The target is a DUF86 domain-containing protein from Cellulomonas, or possibly one domain of it. The site is a mostly helical surface with loops at its edges, where acidic side chains mix with aromatic and aliphatic ones. The binder is an 85-residue minibinder with two helices.

Target sequence: MKRTTTDLADDALEHLTLIRRYVGEYGLDEEVALDAVALHLSSALDCIGKMPAADRDAACGSEWPQIRSLRNRIAHGYLWIEADVVRGVVREHLDGLEQRLVALVARPDPDV

Starting binder: NEEEELEEELIEAIIEFMTRIFRLFLQFFARFLRQVSNSGGKKSPEEIRKEWLKMLKILLQLIREQLELFEKEVREEEEEEEEEQ

This is the structural model for those sequences.
Amino acid sequence: MKRTTTDLADDALEHLTLIRRYVGEYGLDEEVALDAVALHLSSALDCIGKMPAADRDAACGSEWPQIRSLRNRIAHGYLWIEADVVRGVVREHLDGLEQRLVALVARPDPDV
Amino acid sequence: NEEEELEEELIEAIIEFMTRIFRLFLQFFARFLRQVSNSGGKKSPEEIRKEWLKMLKILLQLIREQLELFEKEVREEEEEEEEEQ
């Protein structure tokens, strides 16, 4: 296994890029598009969950338990994805998560 | 026998991928049916067709993205095996 925090953060950012494409094309009122957003959000959070705890905390701050609970709800077979929850994450948390992931990728030395 | 174990791992990965695709189809189709049912029959046939096509377009786009991720994962595993040999 050669997955560094940088590799995981790059993968997560790719998912966030796809999220923004769905939101840009369909807006926040198309619930079927929000289903696709939720899947990519789950995938991004899975990438973050594979990081060492210090890096995971840097990406998520003190909210990792709440974010992990959200990921598990999305990934574990809910037939109906709660659209308002997905909208809230996109509106309130997506920018911050993206900025923190970019900072992880930009670190000059991951062992500092 | 390592070749036999690698074939079994690939087959399992393919089954898991196909299962994920089937679940996505069921989830998207179930949402479509719920939306049609919740309209109380007030949507015209044209509106229903538009919603079905939109759902299908989004589902196909998502399936293509999942396929690209699967192909990337397989390629990365092959590259790691070559480097270790």

Nothing here was measured in an experiment: all structures and effects on binding are computational predictions.

At the start, the binder's first helix sets F28 against target V32 and D35, while its R31 forms salt bridges with target E31 and D35. The second helix lays I58 and L62 over a patch that includes target Y26, V32, A36 and L39. Each variant is built from the best design so far, called the reference, and compared with it. Replacements always refer to the binder.

What does L24R+A30W+K54H do to the starting design? It comes out ahead in the prediction. On the first helix, R24 keeps the leucine's contact with target L39, and W30 offers target W80 an aromatic partner in place of a methyl group. On the second, position 54 gives up a salt bridge with target E30 and rests against target Y26. Ring contacts may suit these aromatic residues, though the credit cannot be divided. All three replacements carry forward.

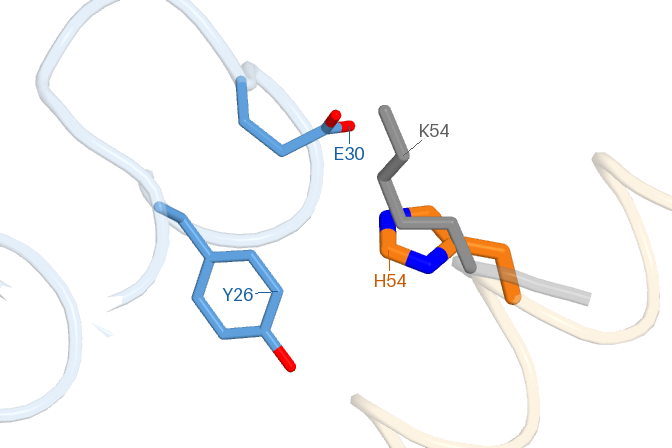
K54H beside target Y26 and E30, with the old side chain in gray, the new one in orange and target residues in blue. Throughout, dashed lines are the polar contacts of just the one model drawn; the discussion ignores those that don't recur across predictions.

How does Q27V+E73R+E81Y fare on top of that? It is superior by the score. V27 stays against target L79 but loses the glutamine's hydrogen bonds and its contact with target W80. R73 trades a salt bridge with target R3 for like charges nearby. Y81, however, settles against target M1, which the glutamate only grazed, and binder R20 gains a hydrogen bond to target S42. These gains may outweigh the losses, but the contacts give no clear explanation. This variant becomes the reference.

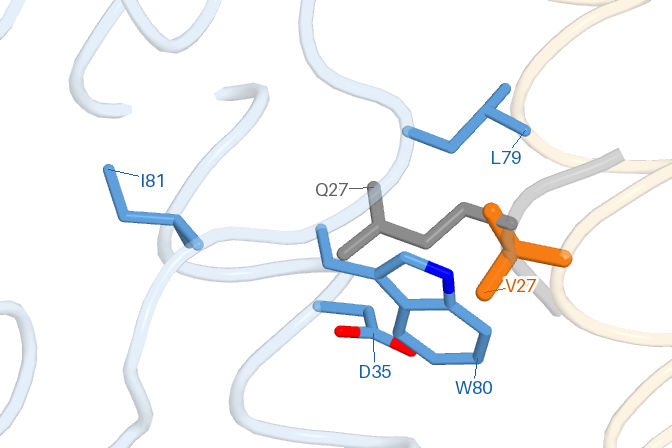
Q27V with target D35, L79, W80 and I81.

What about E9N+I15E+L59M? The prediction is essentially unchanged. N9 loses the glutamate's hydrogen bond to the backbone of target M1, which suggests that bond is dispensable. Binder positions 15 and 59 have no lasting contact with the target before or after. The reference stays.

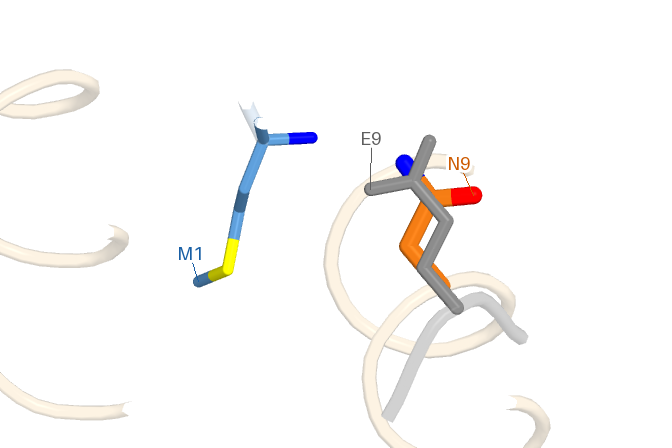
E9N and target M1.

And if the combination is E9N+E51L+E68A? This variant is inferior by the score. The bond to target M1 goes again, while binder positions 51 and 68 remain clear of the target. Since E9N was just tolerated in other company, the other replacements or the combination may be responsible. The contacts do not show how, and the reference is kept.

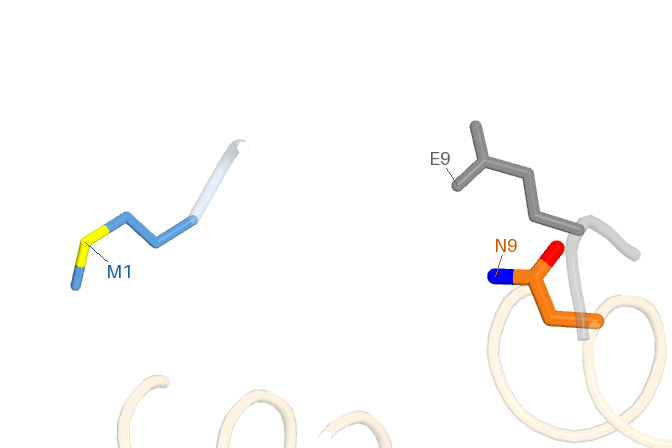
Binder position 9, changed by E9N, shown with target M1.

How does L26T+L69M+E76K compare? It falls far behind in the prediction. On paper the second helix gains: M69 keeps target E14 and H15 and also reaches D11, while K76 turns a like-charge approach to target D7 into a salt bridge. But position 76 loses contact with target R3, and binder R20 and Q66 lose hydrogen bonds to target S42 and S43. The binder may have shifted unfavorably. T26, like the leucine before it, stays off the target.

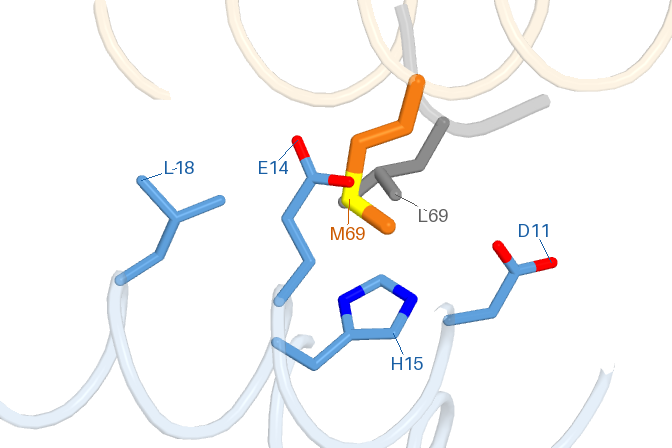
L69M among target D11, E14, H15 and L18.

What happens with R20N+Q61E+E65K? A much weaker binder is expected, and the model cannot place it reliably, so only the old contacts can guide us. Binder R20 bonded to target S42 and D46, Q61 lay against target Y22, and E65 hydrogen-bonded to target Y22 and H40. Asparagine lacks arginine's reach and charge, and lysine cannot accept hydrogen bonds as glutamate does. Either could matter.

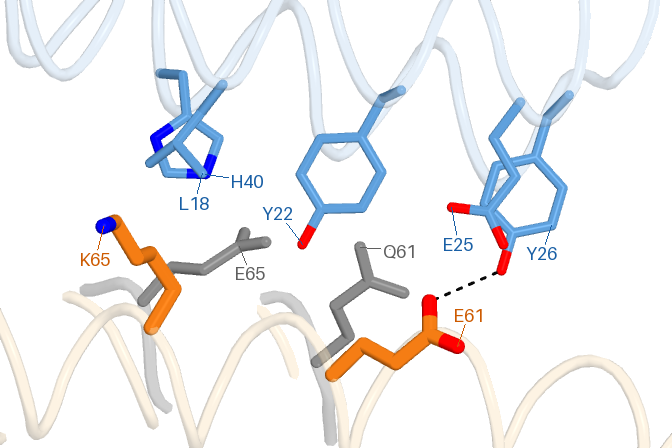
E65K and Q61E near target L18, Y22, E25, Y26 and H40.

Where does H54Y+E65I+E77T land? Far behind the reference, with no dependable predicted binding mode. Isoleucine could suit target L18, but its side chain cannot make binder E65's hydrogen bonds. T77 removes the charge that paired with target R3, and Y54 puts a larger ring where the reference's histidine touches target Y26 and bonds to E30. Several polar contacts are at risk together.

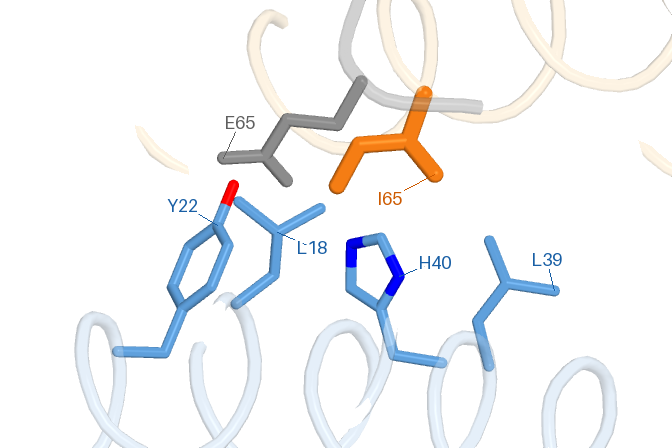
E65I with target L18, Y22, L39 and H40.

What is the effect of R20L+Q61W+L69Q? The variant is greatly inferior by the score, and its position on the target is uncertain. Leucine might preserve binder R20's contact with target L39, but not its bonds to S42 and D46. Tryptophan may crowd target Y22, and Q69 makes the contact with target E14 and H15 more polar.

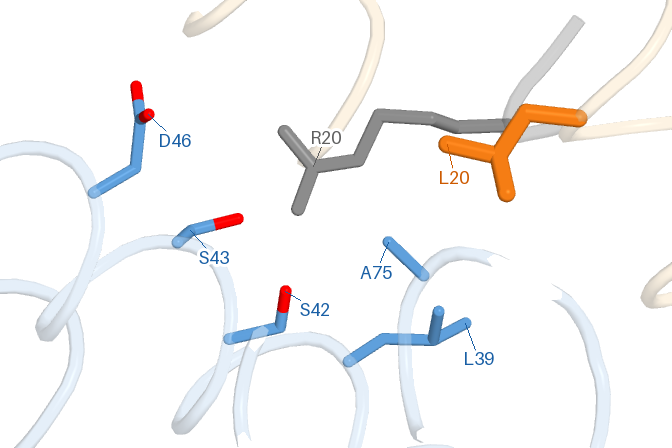
R20L with target L39, S42, S43, D46 and A75.

How about W30G+Q66M+K72R? Predicted binding is much weaker, and no trustworthy complex emerges. Glycine removes the ring that met target W80 and tends to loosen a helix. Methionine lacks the amide through which binder Q66 bonded to target H40 and S43. R72 retains the charge that paired with target D11 and E14, so it looks the mildest change, though it is not tested alone.

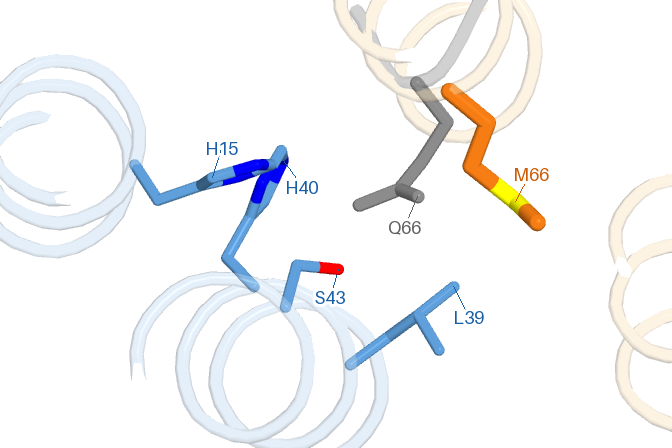
Q66M with target H15, L39, H40 and S43, the variant laid onto the earlier design's pose.

What does F28L+L69M+E76K give? It comes out far behind. L28 still touches target V32 and D35, M69 again reaches target D11, and K76 again pairs with target D7. The bonds from binder R20 and Q66 to the target serines disappear once more, as does binder K72's salt bridge with target D11. Two large setbacks now share L69M+E76K, which casts suspicion on the pair without singling out either member.

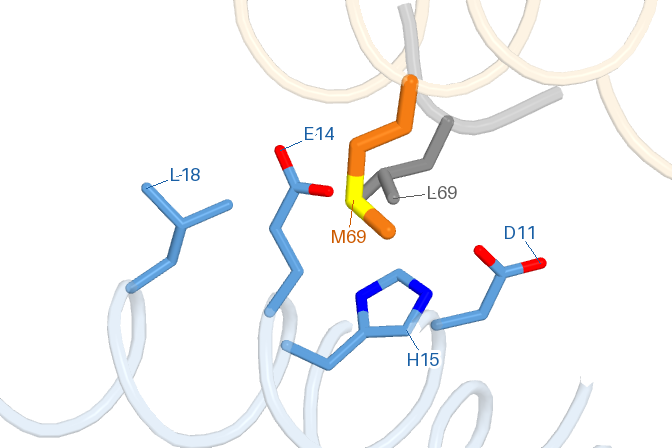
L69M alongside target D11, E14, H15 and L18.

What follows from R20K+R23Y+R24E, all on the first helix? The result is far inferior by the score. K20 keeps target L39 and bonds to S43, but loses the arginine's links to S42 and D46. Y23 gives up a hydrogen bond to the backbone of target A75 and only brushes Y78 and L79. E24 still touches target L39, now with the opposite charge. Losing so much positive charge plausibly hurts against an acidic surface.

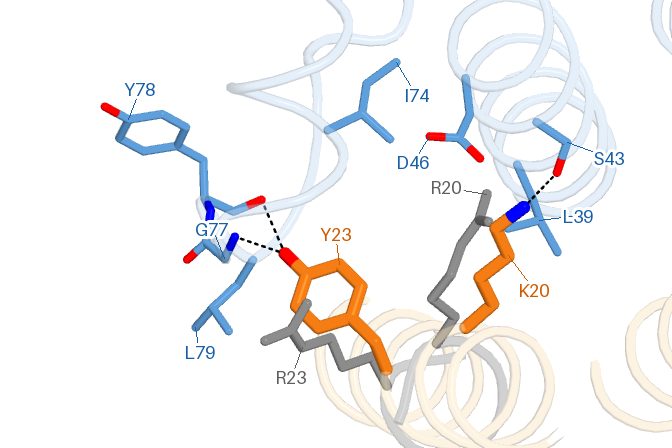
R20K and R23Y with target L39, S43, D46, I74, G77, Y78 and L79.

How does the second helix take Q61P+Q66E+V74I? The design drops far behind in the prediction and cannot be docked with confidence. Proline lacks a backbone NH and may distort the helix where it meets target Y22. E66 keeps glutamine's shape but cannot donate a hydrogen bond when charged, which could upset the links to target H40 and S43. Binder V74 had no lasting target contact.

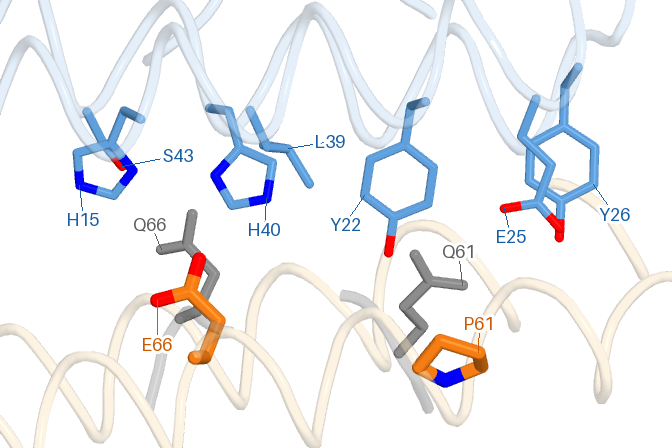
Q66E and Q61P with target H15, Y22, E25, Y26, L39, H40 and S43.

And E9D+K57R+I58E? This is expected to be a much weaker binder, with its placement unresolved. Binder I58 sat against target Y26, V32 and A33, and putting a charge into that nonpolar patch is the likeliest problem. The other replacements conserve charge: D9 shortens the side chain that bonded to target M1, and K57 made no lasting target contact in the reference.

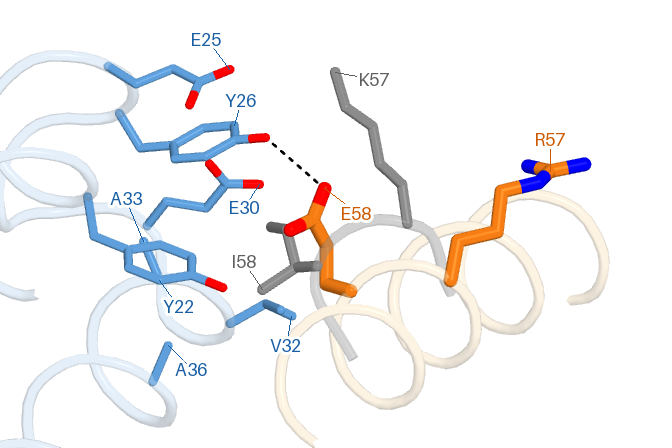
I58E and K57R with target Y22, E25, Y26, E30, V32, A33 and A36.

What comes of E16D+M55I+Q66S? It trails by a wide margin in the prediction. D16 withdraws from the like charge of target D46, and I55 keeps the methionine's contact with target V32. S66, though, hardly reaches target L39 and H40 and loses the glutamine's hydrogen bonds. That is the most visible cost, although binder E76 also loses contact with target R3 and D7.

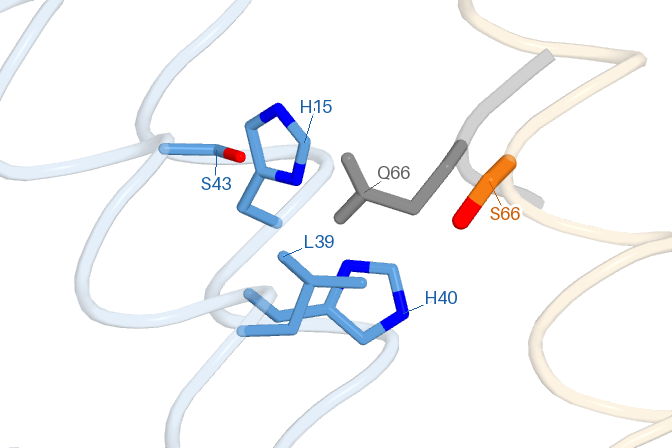
Q66S with target H15, L39, H40 and S43.

How does V27F+Q61E+Q66M perform? By the score it is far inferior, and its modelled arrangement is unreliable. F27 adds bulk where valine met target L79. E61 brings a negative charge to the neighborhood of target Y22 and E25, and M66 again removes the amide that bonded to target H40 and S43.

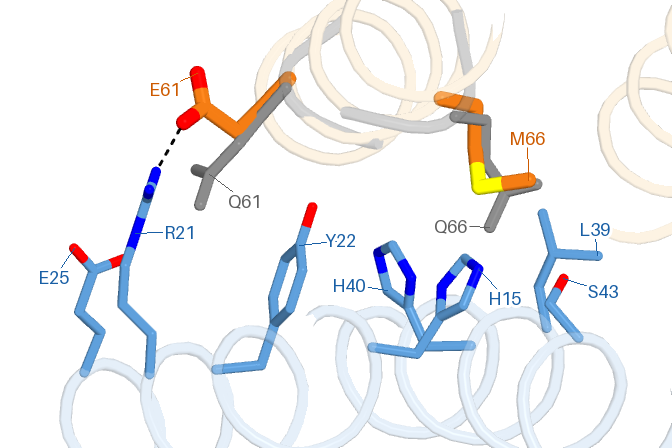
Q66M and Q61E with target H15, R21, Y22, E25, L39, H40 and S43.

What does the prediction make of V27M+Q61I+E65Y? It expects much weaker binding and finds no convincing placement. M27 is a longer partner for target L79, and I61 puts a branched, nonpolar group by target Y22. Tyrosine can form hydrogen bonds, but its size and geometry may keep it from replacing binder E65 between target Y22 and H40.

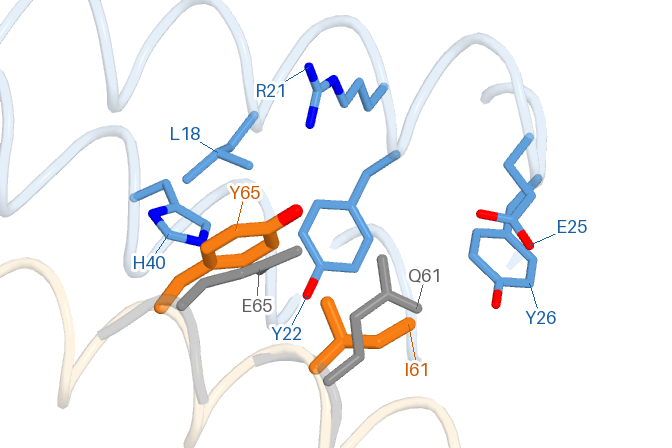
E65Y and Q61I with target L18, R21, Y22, E25, Y26 and H40, the variant laid onto the earlier design's pose.

Where does K57L+Q61H+Y81W stand? It comes out far behind, with the binding geometry in doubt. H61 puts a ring against target Y22, W81 enlarges the ring that met target M1, and L57 removes a charge that had no steady partner. The old contacts offer no clear cause, but every variant that alters binder Q61 has lost its reliable placement.

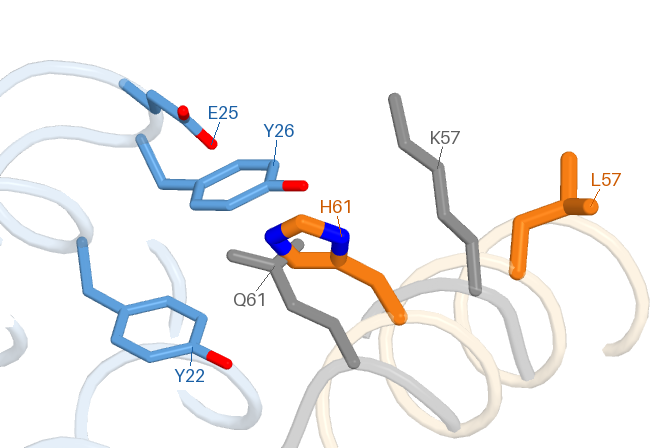
Q61H and K57L with target Y22, E25 and Y26.

What about E16D+E65H+R73V? A far weaker binder is predicted, again without a credible complex. D16 shortens the side chain near target D46, and V73 removes the like charge near target R3 and K50, possibly along with the R3 contact. Histidine, like lysine, isoleucine and tyrosine, may fail to reproduce binder E65's bonds to target Y22 and H40.

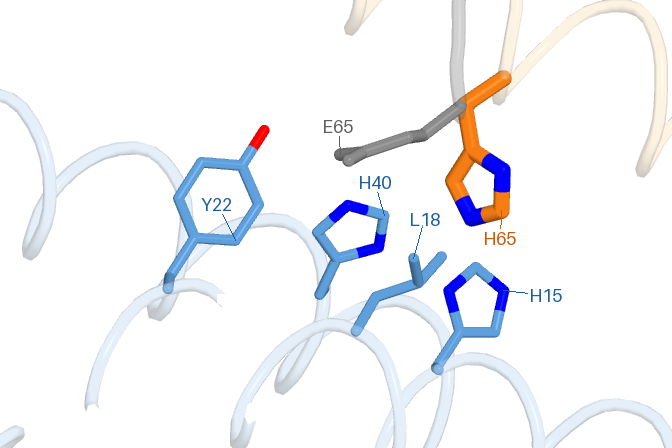
E65H with target H15, L18, Y22 and H40, the variant laid onto the earlier design's pose.

The best design overall is the second variant, which carries L24R+Q27V+A30W+K54H+E73R+E81Y. It is far superior to the start by the score, and its interface is predicted with confidence.

Final binder: NEEEELEEELIEAIIEFMTRIFRRFLVFFWRFLRQVSNSGGKKSPEEIRKEWLHMLKILLQLIREQLELFEKRVREEEEEYEEEQ

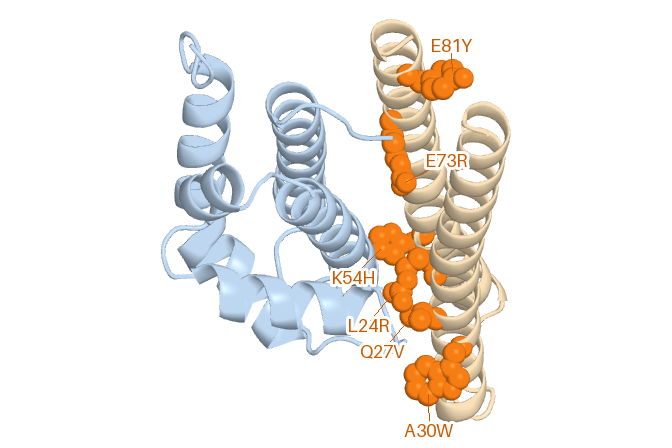
The whole final complex, with the target in pale blue, the binder in pale orange and the side chains that differ from the start as orange spheres.

So what does this target want? Since replacements always came in groups, the lessons for individual positions are inferences. The predictions favor a nonpolar center, with binder F28, M55, I58 and L62 covering the patch around target V32, A33 and A36. Beside it they favor polar side chains of the right length: E65 bonding to target Y22 and H40, Q66 to target H40 and S43, and R20 to target S42 and D46, with Q61 resting on target Y22. Every variant that changed one of these four fell far behind.

Around that center, the favored design keeps binder R23 by the backbone of target A75, R31 by target E31 and D35, and K72 by target D11 and E14. It places rings at binder positions 30, 54 and 81, facing target W80, Y26 and M1, a compact valine by target L79, and the long arginine at 24 against target L39.

The predictions argue against a charge at binder position 58, glycine or proline in the contacting helices, stripping the first helix of its arginines, and the L69M+E76K pair. They also caution against judging by charge pairs alone: both improvements gave up a salt bridge, while variants that gained one with target D7 fell far behind.